The target is a bacterial C40 family peptidase.

Target sequence: MTQTESAILAHARRCAPAESCGFVISTPEGEWYIPCVNISAEPEAYFRIAPEDWLRAEMQVEFVALVHSHPGGLAWLSEADRRLQIKSALSWWLVWRAEINKFLCVTP

Starting antibody Fv, numbered sequentially along each chain: VH: QVQLVQSGAEVKKPGASVKVSCKASGYTFKRANYNWVRQAPGQGLEWMGDITYKNGIPQYDKKFQGRVTMTRDTSISTAYMELSRLRSDDTAVYYCARVPFLFIGGGETEVWGQGTTVTVSS VL: DIQMTQSPSFLSASVGDRVTITCRASQGVDKLLAWYQQKPEKAPKRLIYAVDNLDSGVPSRFSGSGSGTEFTLTISSLQPEDFATYYCQQDSHTPDTFGQGTKLEIK

A model of the two together, with the target as the first chain:
């Protein structure tokens, strides 16, 4: 288990029963997890990332993945999640029961 | 703030093709998603498809599969929709819309172009 | 395809009235439900996304609610500028689908 993966799991535990959300980024010093605030009005069922967190990350670094948790949900992406992933052009990592399931982005 | 400006009105004969452009002005994040929606006279809204700006991957309504092509040119901030083998029932106003990612709250608002009237008549 | 059915198709109300428009999906849409306002000769404008989140600049008299297959748009105190056609839209399944529209006229 990497330090990034440990940080992801720890963040998901701190947020439960709310969904955690954040990013994995790549820098010359390595891969890091950036925890974000879930600003959803229904955080136990949905996640929404604060736009300031998104802007700060996108302008400074190269994204590896969007990360969120399913504390009471499924181990995979629903059709709706998959549609959102395609539109995001990002790999998505999903925390489910202390596991991290990685779903690669679609490339042309 | 983003504005979307679409190409001008077009009159076409059945069997022809039309290509509508949608140019974004202002700052545009790499991960925008452009939707194409049409509206026939006196009718409701009909989604045709969308394209992810960063990777150019489209998704189409099966109704238009084989007749529609959605593309973009990142160097000039422009999305395109081309509809081939036009029929009289393709007469409509065609809209492009830049849709922000649903999972980002309070980000960029959804922005629509002014619409492009396409008339198909013999 | 997911069919979206709005009710009513036509509504007439007075300034100050509370107005409710309903939208029923033929199957669940995972709260990926939006409401749009369209005035004559204009592009649609999104009012609400993800069932109950107001878009930026949308007056607080607009609200959304619902889950599963049934959703509502409410205007708590109707204003003259609210004359428009309203559409619900799901974005959970391809293709995206819109309801047939509700035309709201103000007396």
């Amino acid at each position: 288990m990497t330090q990034t993966e440990s940080a992801i799991l720890a963040h998901a535990r701190r947020c439960a029963p709310a969904e955690s959300c954040g990013f994995v980024i790549s820098t010359p010093e390595g891969e890091w997890y950036i925890p974000c605030v879930n600003i959803s009005a229904e955080p136990e069922a949905y996640f929404r990332i604060a736009p300031e967190d998104w802007l700060r990350a996108e302008m400074q670094v190269e994204f590896v993945a969007l990360v969120h948790s399913h504390p009471g949900g499924l181990a995979w992406l629903s059709e709706a999640d998959r549609r959102l992933q395609i539109k995001s052009a990002l790999s998505w990592w999903l925390v489910w029961r202390a596991e991290i399931n990685k779903f690669l982005c679609v490339t042309p | 703030q983003v504005q979307l400006v679409q190409s001008g009105a077009e009159v076409k004969k059945p069997g022809a093709s039309v290509k509508v452009s949608c140019k974004a002005s202002g700052y545009t994040f790499k991960r925008a998603n452009y939707n194409w929606v049409r509206q026939a006279p006196g009718q409701g809204l009909e989604w045709m498809g969308d394209i992810t700006y960063k990777n150019g991957i489209p998704q189409y309504d099966k109704k238009f599969q084989g007749r529609v092509t959605m593309t973009r040119d990142t160097s000039i901030s422009t999305a395109y929709m081309e509809l081939s083998r036009l029929r009289s029932d393709d007469t409509a106003v065609y809209y492009c819309a830049r849709v922000p990612f649903l999972f980002i709250g309070g980000g960029e608002t959804e922005v629509w172009g002014q619409g492009t009237t396409v008339t198909v008549s013999s | 395809d997911i069919q979206m059915t709005q009710s009513p198709s036509f509504l007439s109300a007075s300034v100050g009235d509370r107005v409710t428009i309903t939208c029923r999906a033929s199957q669940g849409v995972d709260k990926l439900l939006a409401w749009y306002q369209q005035k004559p000769e204009k592009a649609p404008k999104r009012l609400i996304y993800a069932v109950d989140n107001l878009d930026s600049g949308v007056p607080s008299r607009f609200s959304g609610s619902g889950s599963g297959t049934e959703f509502t748009l409410t205007i708590s105190s109707l204003q003259p500028e609210d004359f428009a056609t309203y559409y619900c839209q799901q974005d959970s399944h391809t293709p995206d689908t819109f309801g047939q529209g509700t035309k709201l006229e103000i007396k």

All structures and binding outcomes described here are computational predictions, not measurements.

## Mutant 1

VH N55L ranks worse than the starting design, which remains the current lead. The CDR-H2 asparagine only grazes target A89 and V106. With leucine, the complex cannot be modelled reliably, so there are no new contacts to explain the drop.

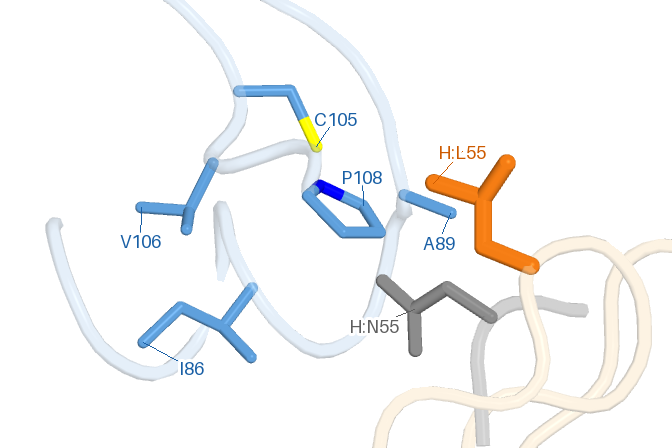
VH N55L near target A89, V106 and P108, with the old side chain gray, the new one orange and target residues blue. Only one of the repeated predictions is pictured each time, with dashes for its possible hydrogen bonds; only those that persist from model to model count as bonds in the text.

## Mutant 2

VH G105Y with VL K31R ranks better and becomes the current lead. In CDR-H3, the tyrosine rests against target P51, although the backbone hydrogen bonds from VH positions 103 and 105 to target I49 are lost. In CDR-L1, arginine keeps lysine's salt bridge to target E42 and contact with Y46, and adds packing against E42. The extra buried surface may outweigh the lost bonds, but neither substitution is tested alone.

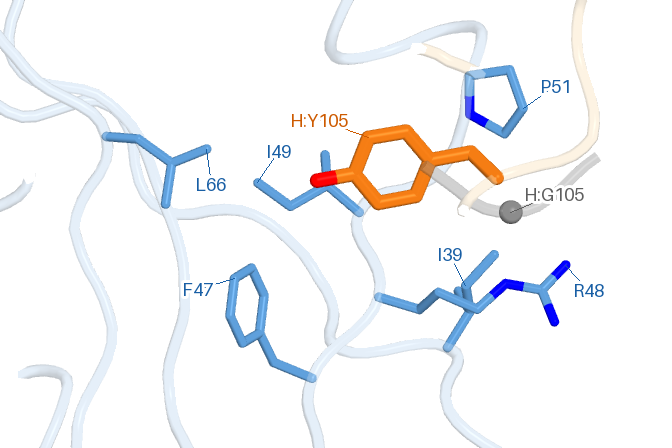
VH G105Y beside target F47, R48, I49 and P51.

## Mutant 3

VH N33D/L102E ranks worse. The CDR-H1 aspartate trades a hydrogen bond to the backbone of target K87 for a salt bridge with that residue. In CDR-H3, leucine lay against target W54 and L55, whereas glutamate finds no stable partner. A charge probably suits this hydrophobic patch poorly, though either substitution could be responsible.

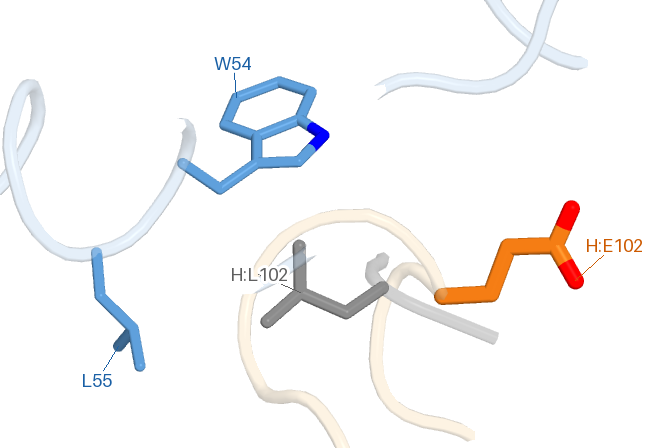
VH L102E with target W54 and L55.

## Mutant 4

Combining VH V99D with VL D91S gives a better rank, and both are kept. VH position 99 makes no lasting target contact before or after. The CDR-L3 serine retains a backbone hydrogen bond to target R83 but gives up salt bridges to R83 and K87. Elsewhere, VL Y49 gains a hydrogen bond to target R48, and VL H93 replaces VL T94 in bonding to target E79. These contacts do not clearly explain the gain.

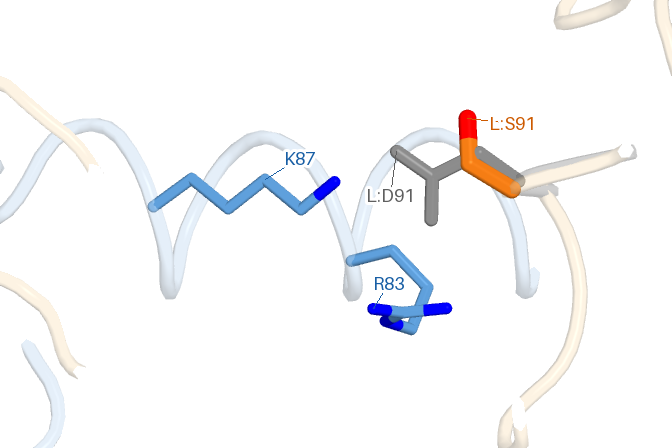
VL D91S with target R83 and K87.

## Mutant 5

VH I57Y/I104G plus VL S92L/H93R ranks better, and all four carry forward. The CDR-H2 tyrosine covers target V106, T107 and P108, as isoleucine did, and also reaches I86. The glycine gives up packing against target W54 and merely brushes P51. In CDR-L3, leucine extends the contact from target A80 to E79, while arginine turns a hydrogen bond with E79 into a salt bridge. Broader packing and charge pairing plausibly help, but the contributions cannot be separated.

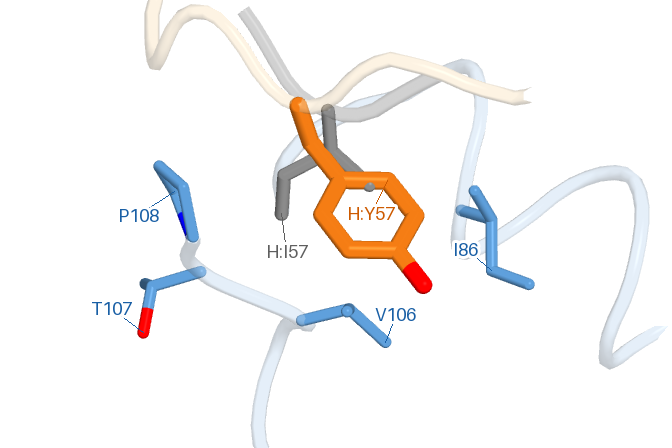
VH I57Y beside target I86, V106, T107 and P108.

## Mutant 6

VH R31H/F101P ranks about level with the current lead and is not kept. In CDR-H1, histidine preserves the contact with target L90 and exchanges a hydrogen bond to the A89 backbone for bonds to target E58 and the S88 backbone. In CDR-H3, proline retains target W54 but loses phenylalanine's contacts with K87 and S88. Gains by VH Y27 accompany losses in CDR-H2, and these may cancel.

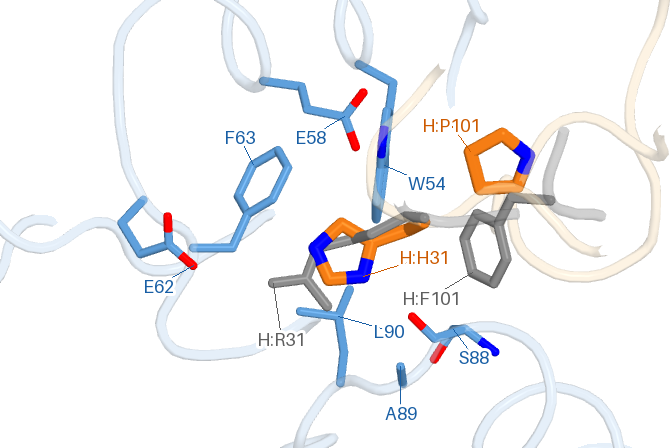
VH R31H/F101P among target W54, E58, S88, A89 and L90.

## Mutant 7

Alone, VH F101P again leaves the rank essentially unchanged, so the current lead stands. Proline still touches only target W54, but VH L102 takes over contact with target K87 and VH F103 regains its backbone bond to target I49. The loop seems able to compensate for the missing ring.

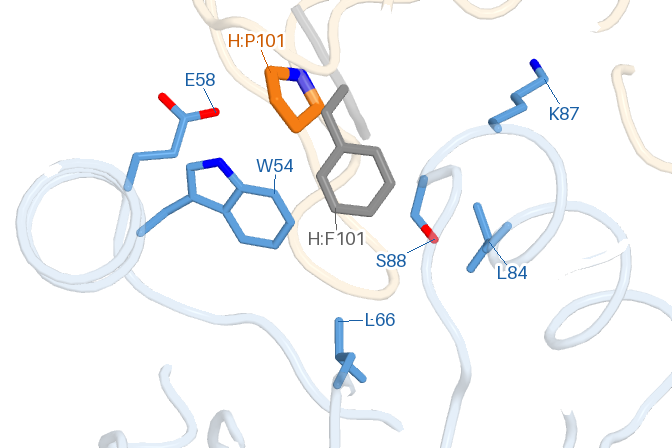
VH F101P near target W54, L84, K87 and S88.

## Mutant 8

VH G56T/F103I with VL L92E/R93D ranks far worse. No dependable structure emerges, so only the old contacts offer clues. VH G56 skimmed target P108, VH F103 lay against target F47 and R48, and both VL residues touched target E79. Placing two carboxylates beside that glutamate, while removing its arginine partner, is a likely liability. Losing the aromatic ring may also matter.

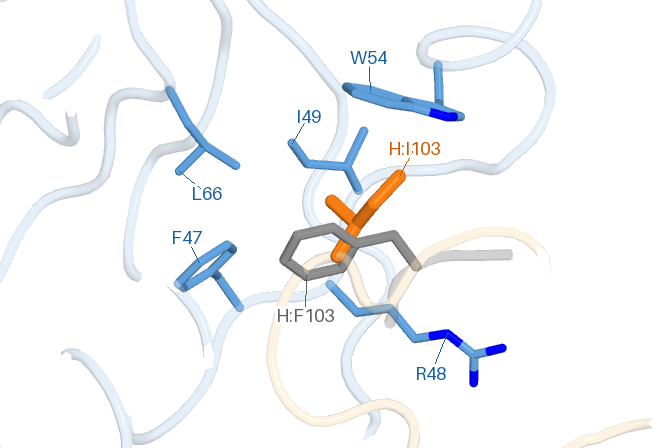
VH F103I with target F47, R48, I49, W54 and L66.

## Mutant 9

VH G107A ranks about the same and is set aside. The CDR-H3 glycine had only a glancing contact with target P51, and alanine makes no consistent one, suggesting that an extra methyl matters little here.

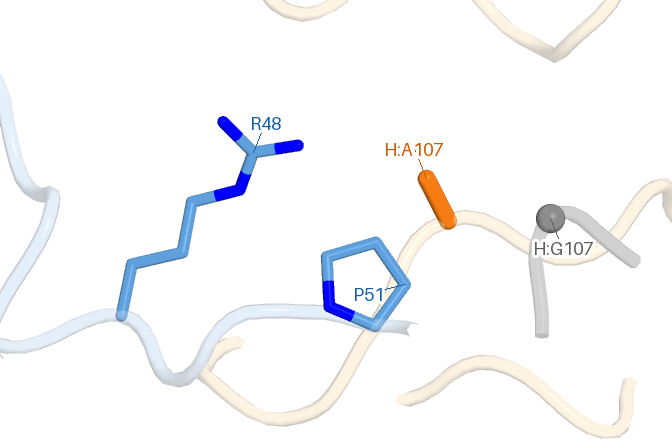
VH G107A near target R48 and P51, with the old binder superimposed on the new pose.

## Mutant 10

The rank is far worse for VH G104M with VL D30Y/N53W/L92E. Yet contacts are gained: methionine reaches target F47 and W92, tyrosine engages target Y46 and the A45 backbone where aspartate touched A80, and tryptophan lies against target R48, which asparagine hardly reached. Glutamate keeps target A80 but loses leucine's contact with E79. VL L92E also appears in mutant 8, making repulsion from target E79 a reasonable but unisolated suspect.

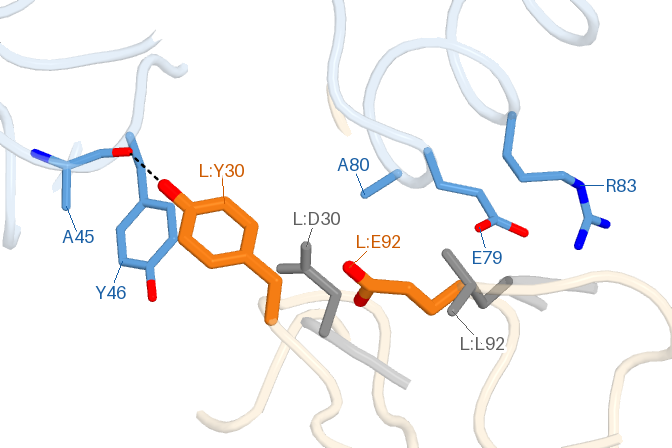
VL D30Y/L92E with target A45, Y46, E79, A80 and R83.

## Mutant 11

VH N33S ranks worse. Asparagine leaned on target K87, while the shorter serine holds no contact and the pose shifts. VH Y53 picks up target W54, K87 and S88, but VH R31 loses target A89 and L90, and VH N55 loses its bond to target V106. The asparagine may help set the docking geometry.

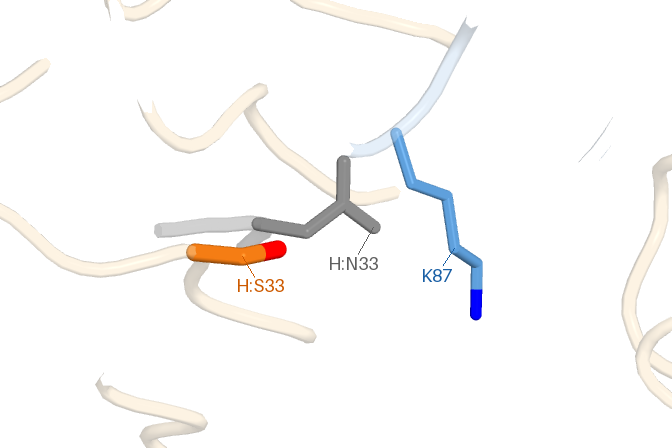
VH N33S beside target K87.

## Mutant 12

VH P100N ranks better and joins the current lead. Neither residue makes a persistent target contact, so the effect is probably indirect, perhaps through freeing the CDR-H3 backbone from proline's constraint. VH F103 recovers its backbone bond to target I49, VH Q59 bonds to target R83, and VH D50 switches its salt bridge from target R83 to K87. Meanwhile, VH F101 and Y105 lose contact with target W54.

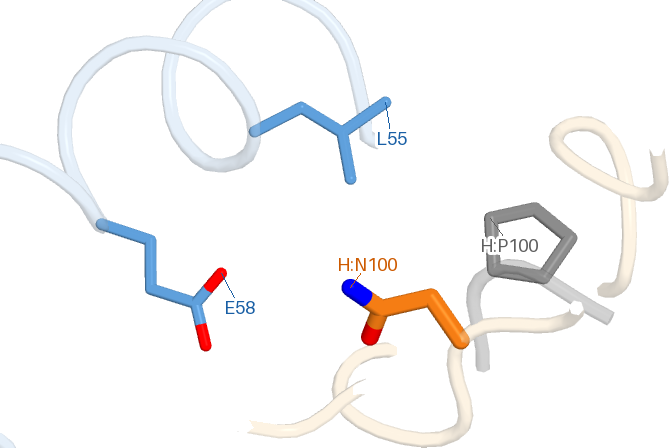
VH P100N with target L55 and E58.

## Mutant 13

With VH F29L, the design ranks worse. The CDR-H1 phenylalanine spans target L55 and E58, whereas leucine reaches only L55. CDR-H2 also loses contacts with target K87 and V106, so the larger ring may help seat both loops.

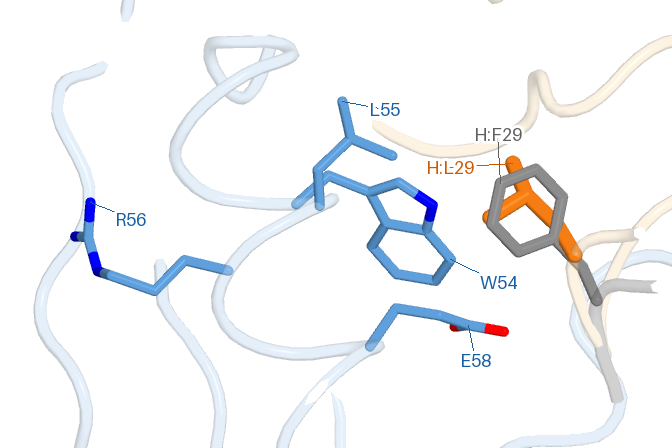
VH F29L beside target W54, L55, R56 and E58.

## Mutant 14

VH R31Y/L102N with VL L32I/N53Q ranks far worse. Tyrosine keeps target L90 and adds W54, E62 and F63, but drops the bond to the A89 backbone. Asparagine abandons leucine's hydrophobic partners, target F23 and F63, for I49. Isoleucine keeps target A80 but loses R83 and L84, and glutamine lets go of target R48. VH F103 and Y105 also lose their backbone bonds to the target. These scattered losses probably outweigh the tyrosine's added contacts.

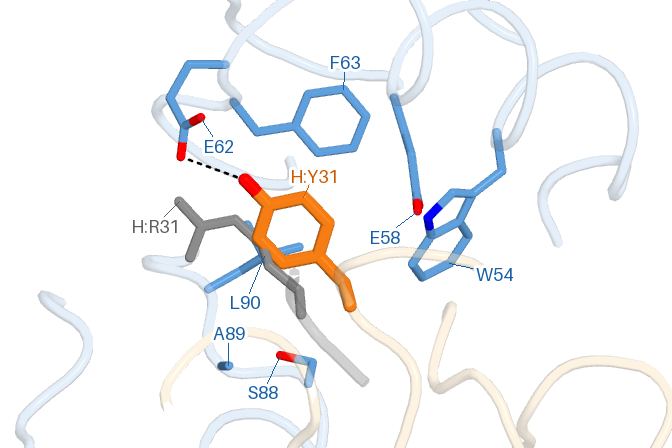
VH R31Y among target W54, E58, E62, F63 and L90.

## Mutant 15

On its own, VH R31H ranks better and is adopted. Histidine keeps the packing against target L90 and the bond to the A89 backbone, loses the bond to E58, and adds one to the S88 backbone. The compact polar ring may fit this stretch of main chain more neatly than arginine. It brought no gain alongside VH F101P in mutant 6, so its benefit seems to depend on context.

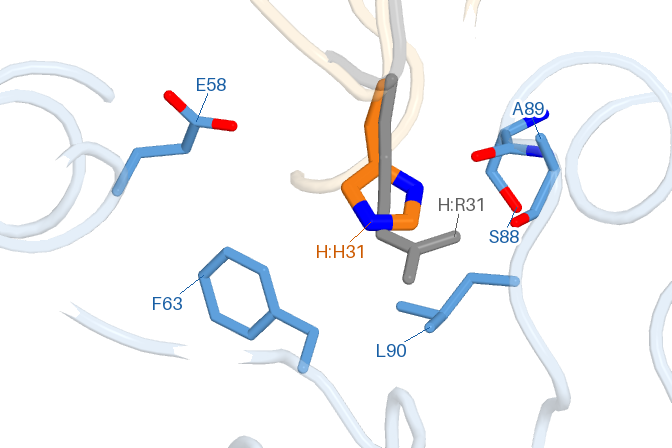
VH R31H near target E58, S88, A89 and L90.

## Mutant 16

VH Q59W paired with VL N53W ranks worse, leaving the current lead in place. The VH tryptophan trades a hydrogen bond to target R83 for contact with I86, which VH Y57 loses. The VL tryptophan rests against target R48, as asparagine already did, and VH F103 loses its backbone bond to target I49. The added bulk appears to displace useful interactions.

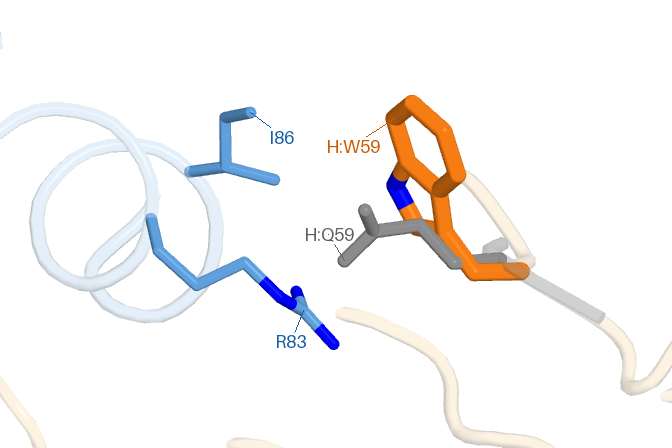
VH Q59W with target R83 and I86.

## The final design

Mutant 15 is the best overall and ranks far better than the start, with a confidently predicted interface. It carries VH R31H/I57Y/V99D/P100N/I104G/G105Y and VL K31R/D91S/S92L/H93R.

Final sequence: VH: QVQLVQSGAEVKKPGASVKVSCKASGYTFKHANYNWVRQAPGQGLEWMGDITYKNGYPQYDKKFQGRVTMTRDTSISTAYMELSRLRSDDTAVYYCARDNFLFGYGGETEVWGQGTTVTVSS VL: DIQMTQSPSFLSASVGDRVTITCRASQGVDRLLAWYQQKPEKAPKRLIYAVDNLDSGVPSRFSGSGSGTEFTLTISSLQPEDFATYYCQQSLRTPDTFGQGTKLEIK

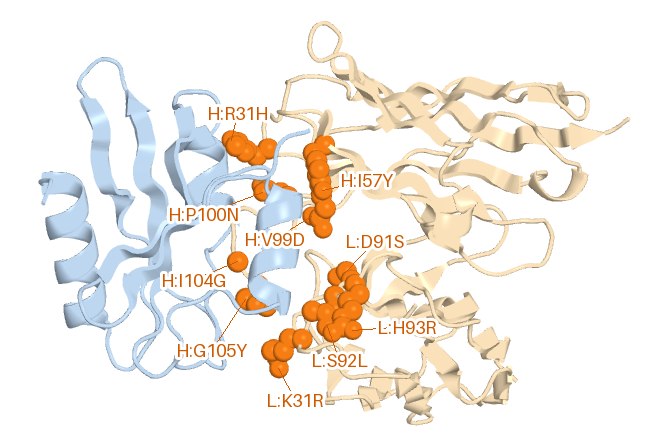
The final complex, with the target pale blue, the binder pale orange and side chains that differ from the start as orange spheres.

## What this target wants

The predictions favor hydrophobic and aromatic side chains in CDR-H3: VH L102 against target F23, W54, F63 and L90, VH F103 against target I49, P51 and W54, and VH Y105 against target Y46, F47, A80 and L84. The latter two also pair with the target backbone, and asparagine is preferred to proline at VH 100.

Around this core, the favored design places VH H31 at the target S88 and A89 backbone, VH N33 against target K87, and aromatic VH Y57 across target I86 and V106 to P108. Charges are complementary: VL R31 and R93 meet target E42 and E79, while VH D50 and VL D96 serve the basic patch of target R83 and K87.

The predictions disfavor leucine at VH 29 or 55 and serine at VH 33. Less certainly, because the evidence comes from combined substitutions, they argue against acids near target E79, polar residues at VH 102 and tryptophan at VL 53.